The surface that the binder covered on its target, a dioxygenase from Neisseriaceae (possibly a single domain of it), combined aromatic and leucine side chains on helices with an acidic loop and the start of the chain. The binder was a helical miniprotein of 92 residues.

Target sequence: MSELTDYFRNEAPGAAAETLDFWLHECSLDEAPTAVEVAEWQAVFAARGGKFLRLAEQCRQWLAEEGA

Starting binder: NKKKKKKKLRRRRLSRRFRNISEEIFDEEFLKSVLKRGAREHPGIKSKEEFVKYARRELKKKSDDPELIEKFLDEIGPFLYAIYLREKDRLQ

All structures and effects on binding described here were computed, not measured in a laboratory.

The binder's fourth helix lay across target Y7, T19, F22 and W23, while its second helix rested on target L29. Each variant was made from the baseline, meaning the best design so far, and compared with it.

The first variant, L85G+R86M, altered the fourth helix. Binder L85 had packed against target E3, L4 and Y7. Binder R86 had lain against target L4 and W23, formed salt bridges with D30 and E37, and hydrogen-bonded to the backbone of E31 and A32. Placed in the baseline, the pair was predicted to be strongly unfavorable to binding. No reliable bound arrangement emerged. Lost packing, lost charge and glycine's poor fit to helices could all have contributed.

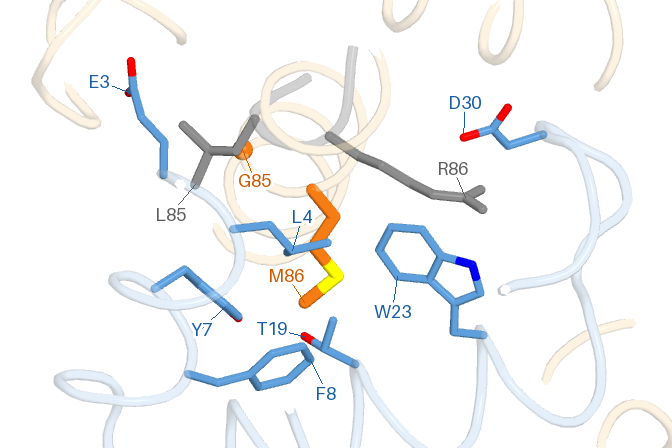
L85G+R86M laid onto the baseline pose, with old side chains gray, new ones orange and target residues, including L4, Y7, W23 and D30, blue. Here and below, any dashes link polar atoms that lie close in one sampled model; the discussion ignores those that don't recur across predictions.

D89E lengthened a fourth-helix aspartate that had hydrogen-bonded to target S2 and the backbone of E3 and L4. Modelled with the target, this variant appeared a much weaker binder, and its placement was uncertain. Aspartate often caps the exposed backbone amides at the start of a helix, and an extra methylene probably spoiled that geometry despite preserving the charge.

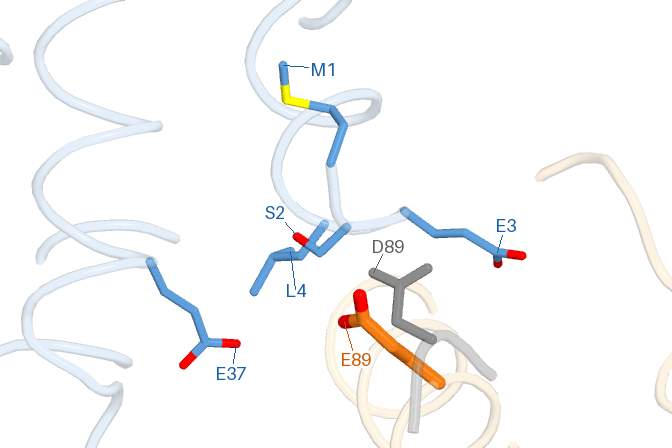
D89E beside target S2, E3 and L4.

P78H+K88Q replaced a proline that had grazed target Y7 and a lysine that had formed a salt bridge with target E3, both in the fourth helix. With these edits, the complex was expected to be far less stable. It could not be modelled with confidence, and neither edit could be singled out as the cause.

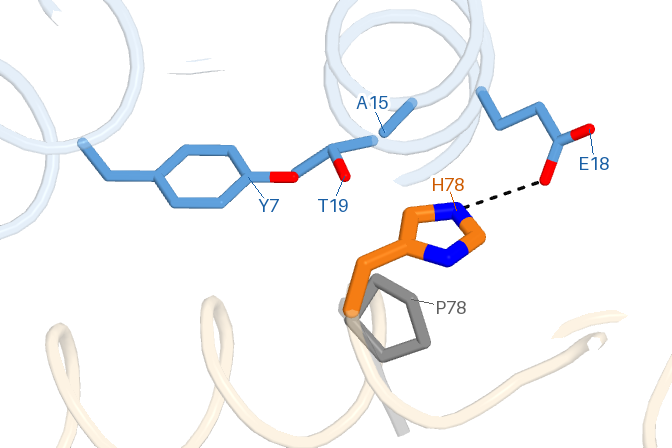
P78H near target Y7, A15, E18 and T19.

K32V+D89I put branched hydrophobic side chains in place of binder K32, which had leaned on target L29 from the second helix, and binder D89, with its hydrogen bonds to the start of the target chain. The variant ranked below the baseline in predicted binding and had no dependable pose. Isoleucine's side chain cannot accept hydrogen bonds, a plausible cost, although the valine may also have mattered.

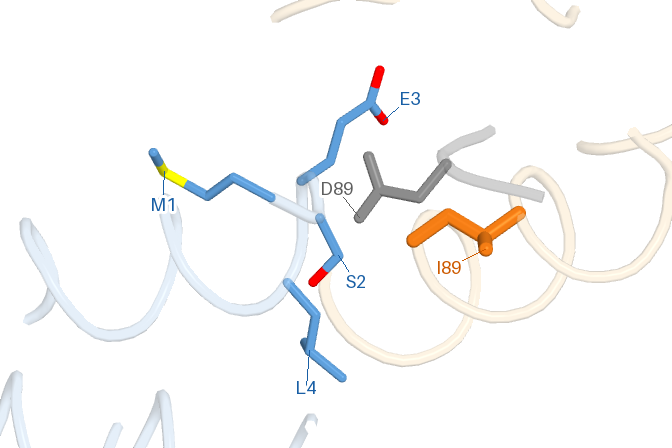
D89I beside target M1, S2, E3 and L4.

K32E reversed the charge of that same lysine against target L29. Carrying it, the binder was predicted to bind far worse than the baseline. No new contacts could be trusted, but a glutamate here may have been repelled by the acidic target loop that holds D30 and E31.

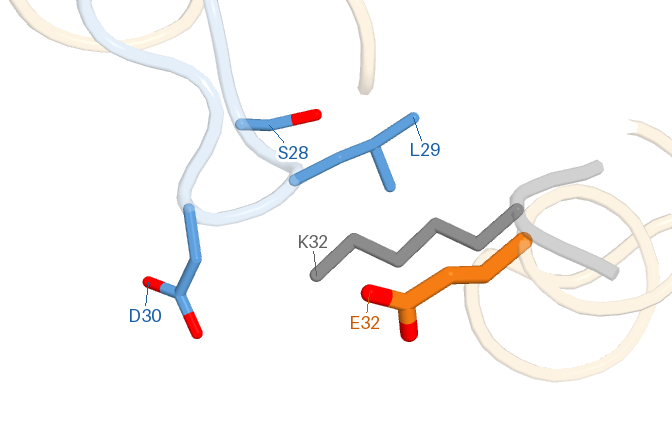
K32E next to target S28, L29 and D30.

A82W put a tryptophan in the fourth helix where alanine had touched target W23. In the model, the edit seemed highly unfavorable to binding, leaving the binder without a settled position. The likeliest reading was that the helix sat too close to the target here to admit a large ring.

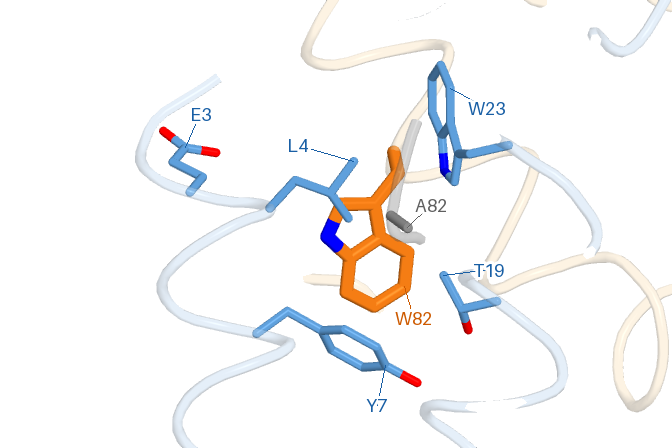
A82W among target L4, Y7, T19 and W23.

L85R exchanged the leucine lying against target E3, L4 and Y7 for arginine. The modelled variant looked a far weaker binder, with no convincing pose. Although arginine might have paired with target E3, burying its charge beside a leucine and a tyrosine probably cost more than such a pairing could repay.

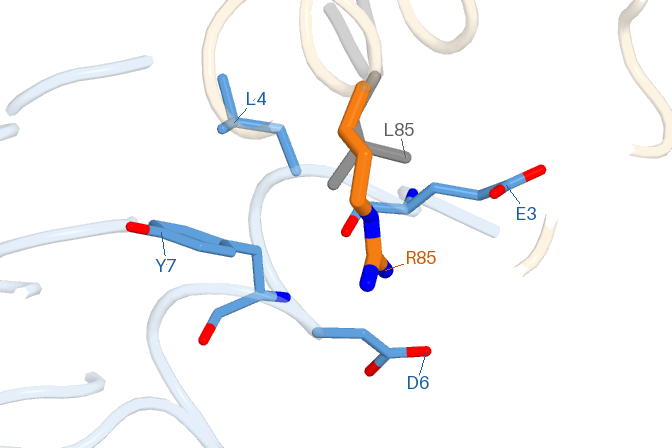
L85R laid onto the baseline pose, near target E3, L4, D6 and Y7.

R86M, now alone, removed the arginine that had linked target D30, E37 and the loop backbone while resting on L4 and W23. The computed complex was much less stable, and its geometry was unresolved. This edit thus sufficed for a large loss without L85G. Methionine offers a long nonpolar chain, so the missing ingredient was presumably arginine's charged, hydrogen-bonding tip.

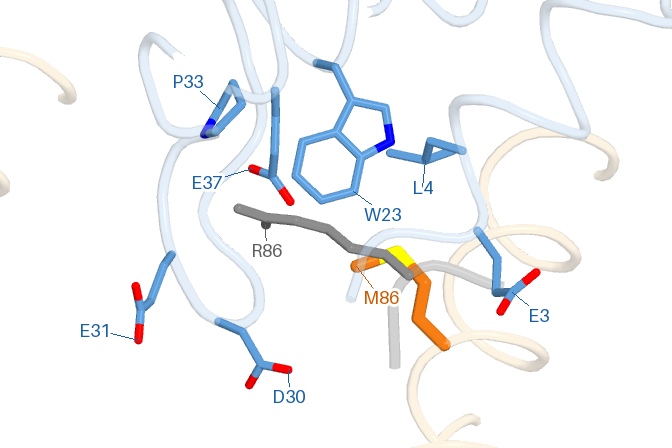
R86M surrounded by target L4, W23, D30, E31 and E37.

L31E changed a second-helix leucine that had nestled against target L29. In predicted binding, the variant fell below the baseline. Its contacts were uncertain, but it probably traded a hydrophobic pairing for an unwelcome negative charge near target E31.

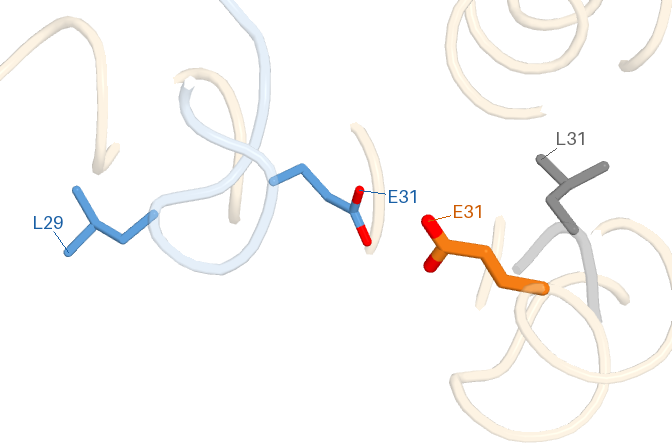
L31E near target L29 and E31.

K88R kept the positive charge of the binder lysine paired with target E3 while changing its shape. With it, the binder was expected to bind far worse than the baseline. No trustworthy pose resulted, and the contacts did not explain so large a loss.

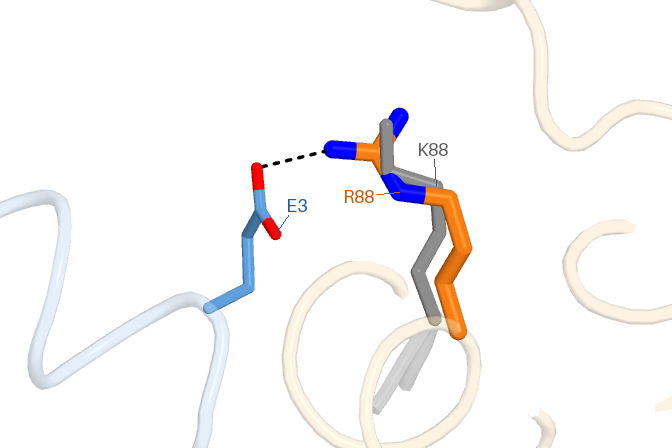
K88R beside target E3.

K88L put an uncharged side chain in place of the same partner of target E3. The edit appeared roughly inconsequential for predicted binding, and the starting design remained the baseline. The leucine made no consistent contact, and binder L85 lost its packing against target L4. The salt bridge therefore seemed dispensable, even though the position did not tolerate every substitute.

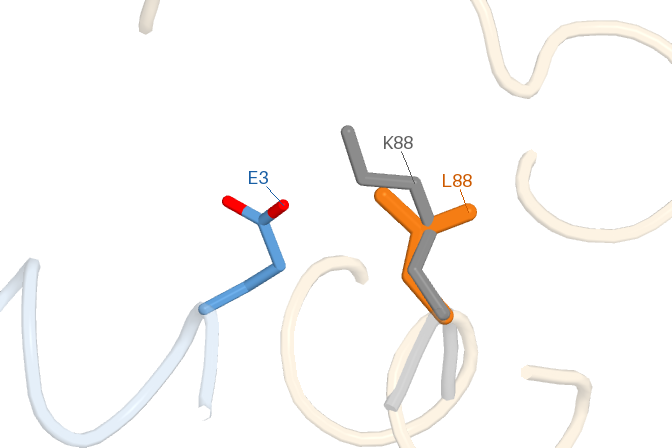
K88L beside target E3.

F79I+I83V trimmed two hydrophobic residues of the fourth helix. Binder F79 had covered target T19 and F22, while binder I83 had met target W23, L29 and D30. With both edits, the complex was predicted to be more stable, and this variant became the baseline. Binder I79 kept contact with target F22, and binder V83 touched target F22, W23 and D30. Smaller side chains may have let the helix settle more comfortably on the aromatic patch, though the credit could not be divided.

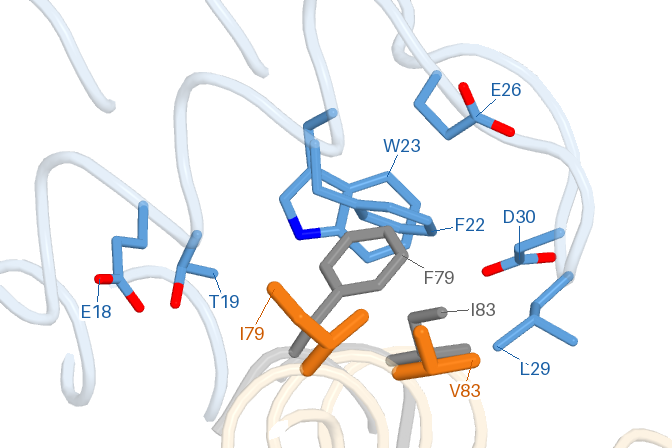
F79I+I83V against target T19, F22, W23, L29 and D30.

P78N replaced the binder proline, which in the new baseline only brushed target T19. The variant ranked above the baseline in computed binding, and the edit was carried forward. Binder N78 hydrogen-bonded to target Y7, E18 and T19 and to the backbone of A15, against which it also packed. Elsewhere, binder L14, I79 and A82 gained contacts with target E26, E18 and T19, respectively. The benefit may have come from the polar bonds, from relieving the helix of a proline, or from both.

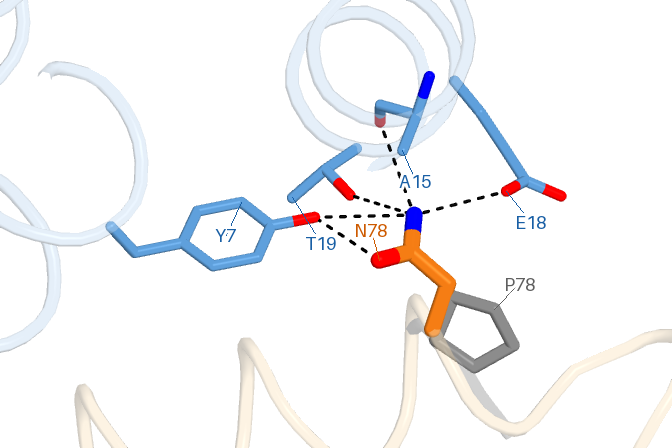
P78N among target Y7, A15, E18 and T19.

E75F+R86V changed binder E75, which had scarcely reached target E18, along with the arginine tied to target D30, E37 and the loop backbone. Carrying both, the binder was modelled as binding much worse, with no clear docking position. Given the earlier result for R86M, losing the arginine was the likely cause, while the effect of E75F stayed unknown.

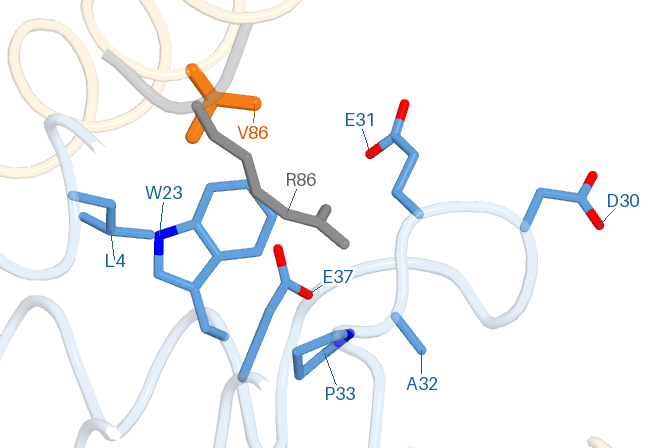
R86V near target L4, W23, D30 and E37.

K46R altered a lysine in a binder loop that formed a salt bridge with target E3 in this baseline. The edit seemed to make little difference to predicted binding and was not kept. The arginine found no lasting partner, and binder R10 lost contact with target H25, suggesting that neither interaction contributed much.

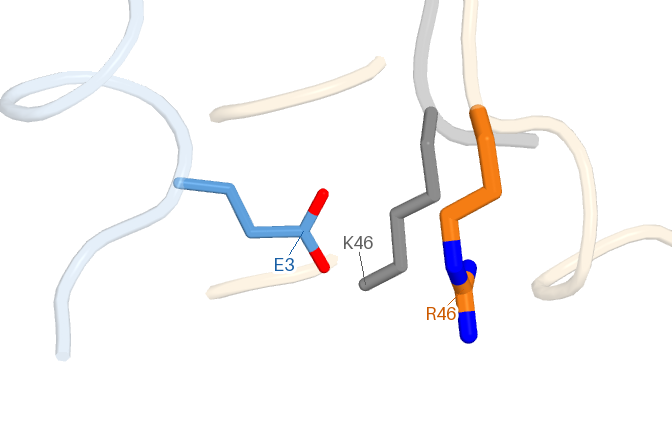
K46R with target E3.

R10Y replaced that binder loop arginine, which had rested against target H25. In the modelled complex, the variant looked about as strong a binder as the baseline, which stayed in place. The tyrosine only skimmed target D21, and binder L14 came away from target E26. These contacts were probably peripheral.

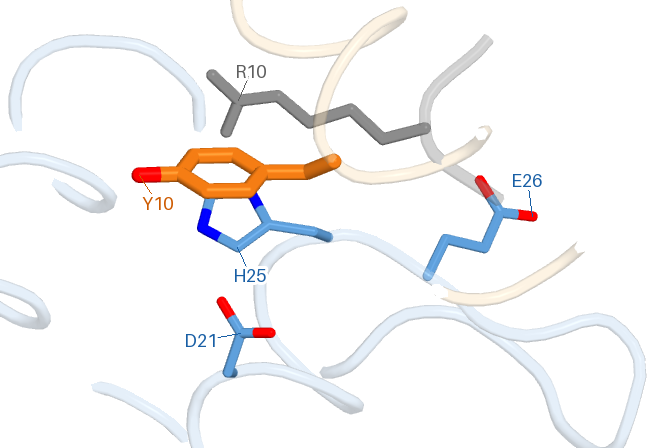
R10Y near target D21, H25 and E26.

Y81L+D89R removed a binder ring that had lain against target Y7, together with the aspartate bonded to target S2 and the backbone of E3 and L4. The resulting complex was expected to be far less stable and had no well-defined arrangement. Arginine is ill suited to capping backbone amides, which fitted the other losses involving position 89, but Y81L may have shared the blame.

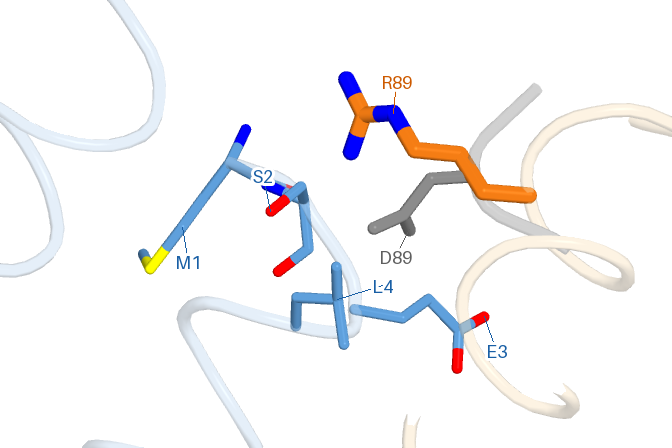
D89R beside target M1, S2, E3 and L4.

A82S added a hydroxyl to the binder alanine, which by then packed against target Y7 and T19. The variant ranked above the baseline in predicted binding and replaced it. Binder S82 hydrogen-bonded to target W23, binder V83 reached target L29, and binder Q92 gained a hydrogen bond to target E3. Meanwhile, binder N78 lost its contacts with target Y7 and A15. Unlike tryptophan, serine was presumably small enough for this tight spot, while offering the target's indole a polar partner.

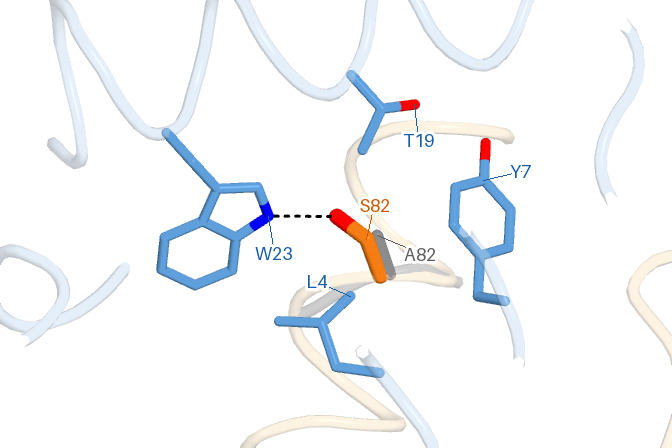
A82S among target L4, Y7, T19 and W23.

The best design overall carried P78N+F79I+A82S+I83V. It was predicted to bind far better than the starting design, with a confidently modelled interface.

Final binder: NKKKKKKKLRRRRLSRRFRNISEEIFDEEFLKSVLKRGAREHPGIKSKEEFVKYARRELKKKSDDPELIEKFLDEIGNILYSVYLREKDRLQ

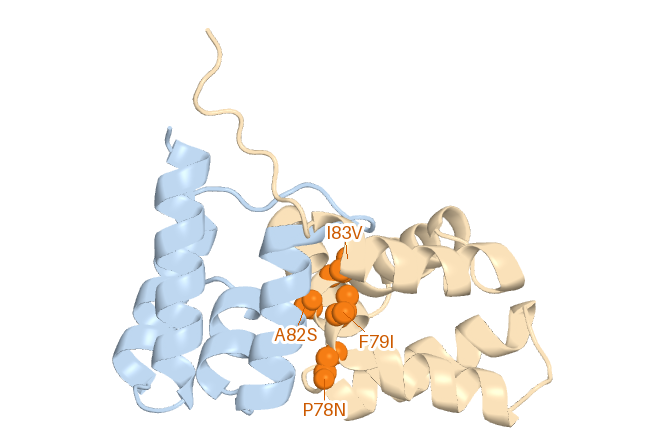
The whole final complex, with the target pale blue, the binder pale orange and the side chains that differ from the start shown as orange spheres.

Taken together, the predictions favored a fourth helix that fitted closely over the target's aromatic patch and kept its polar anchors. Those were an arginine at binder position 86, engaging target D30, E37 and the loop backbone, and an aspartate at 89, meeting the start of the target's first helix. Leucine at 85 suited target L4 and Y7. Isoleucine at 79 and valine at 83, tested only together, suited the surface around target F22 and W23. Serine was preferred at 82 and asparagine at 78, although the asparagine was not among the final design's firm contacts, so its value may have lain in replacing proline. On the second helix, the predictions favored keeping L31 and K32 against target L29.

Edits at binder loop positions 10 and 46 changed little, and position 88 tolerated leucine but not arginine. The predictions argued against bulk at 82, arginine at 85, acidic residues at 31 or 32, and giving up R86 or D89, even for a substitute as similar as glutamate is to aspartate.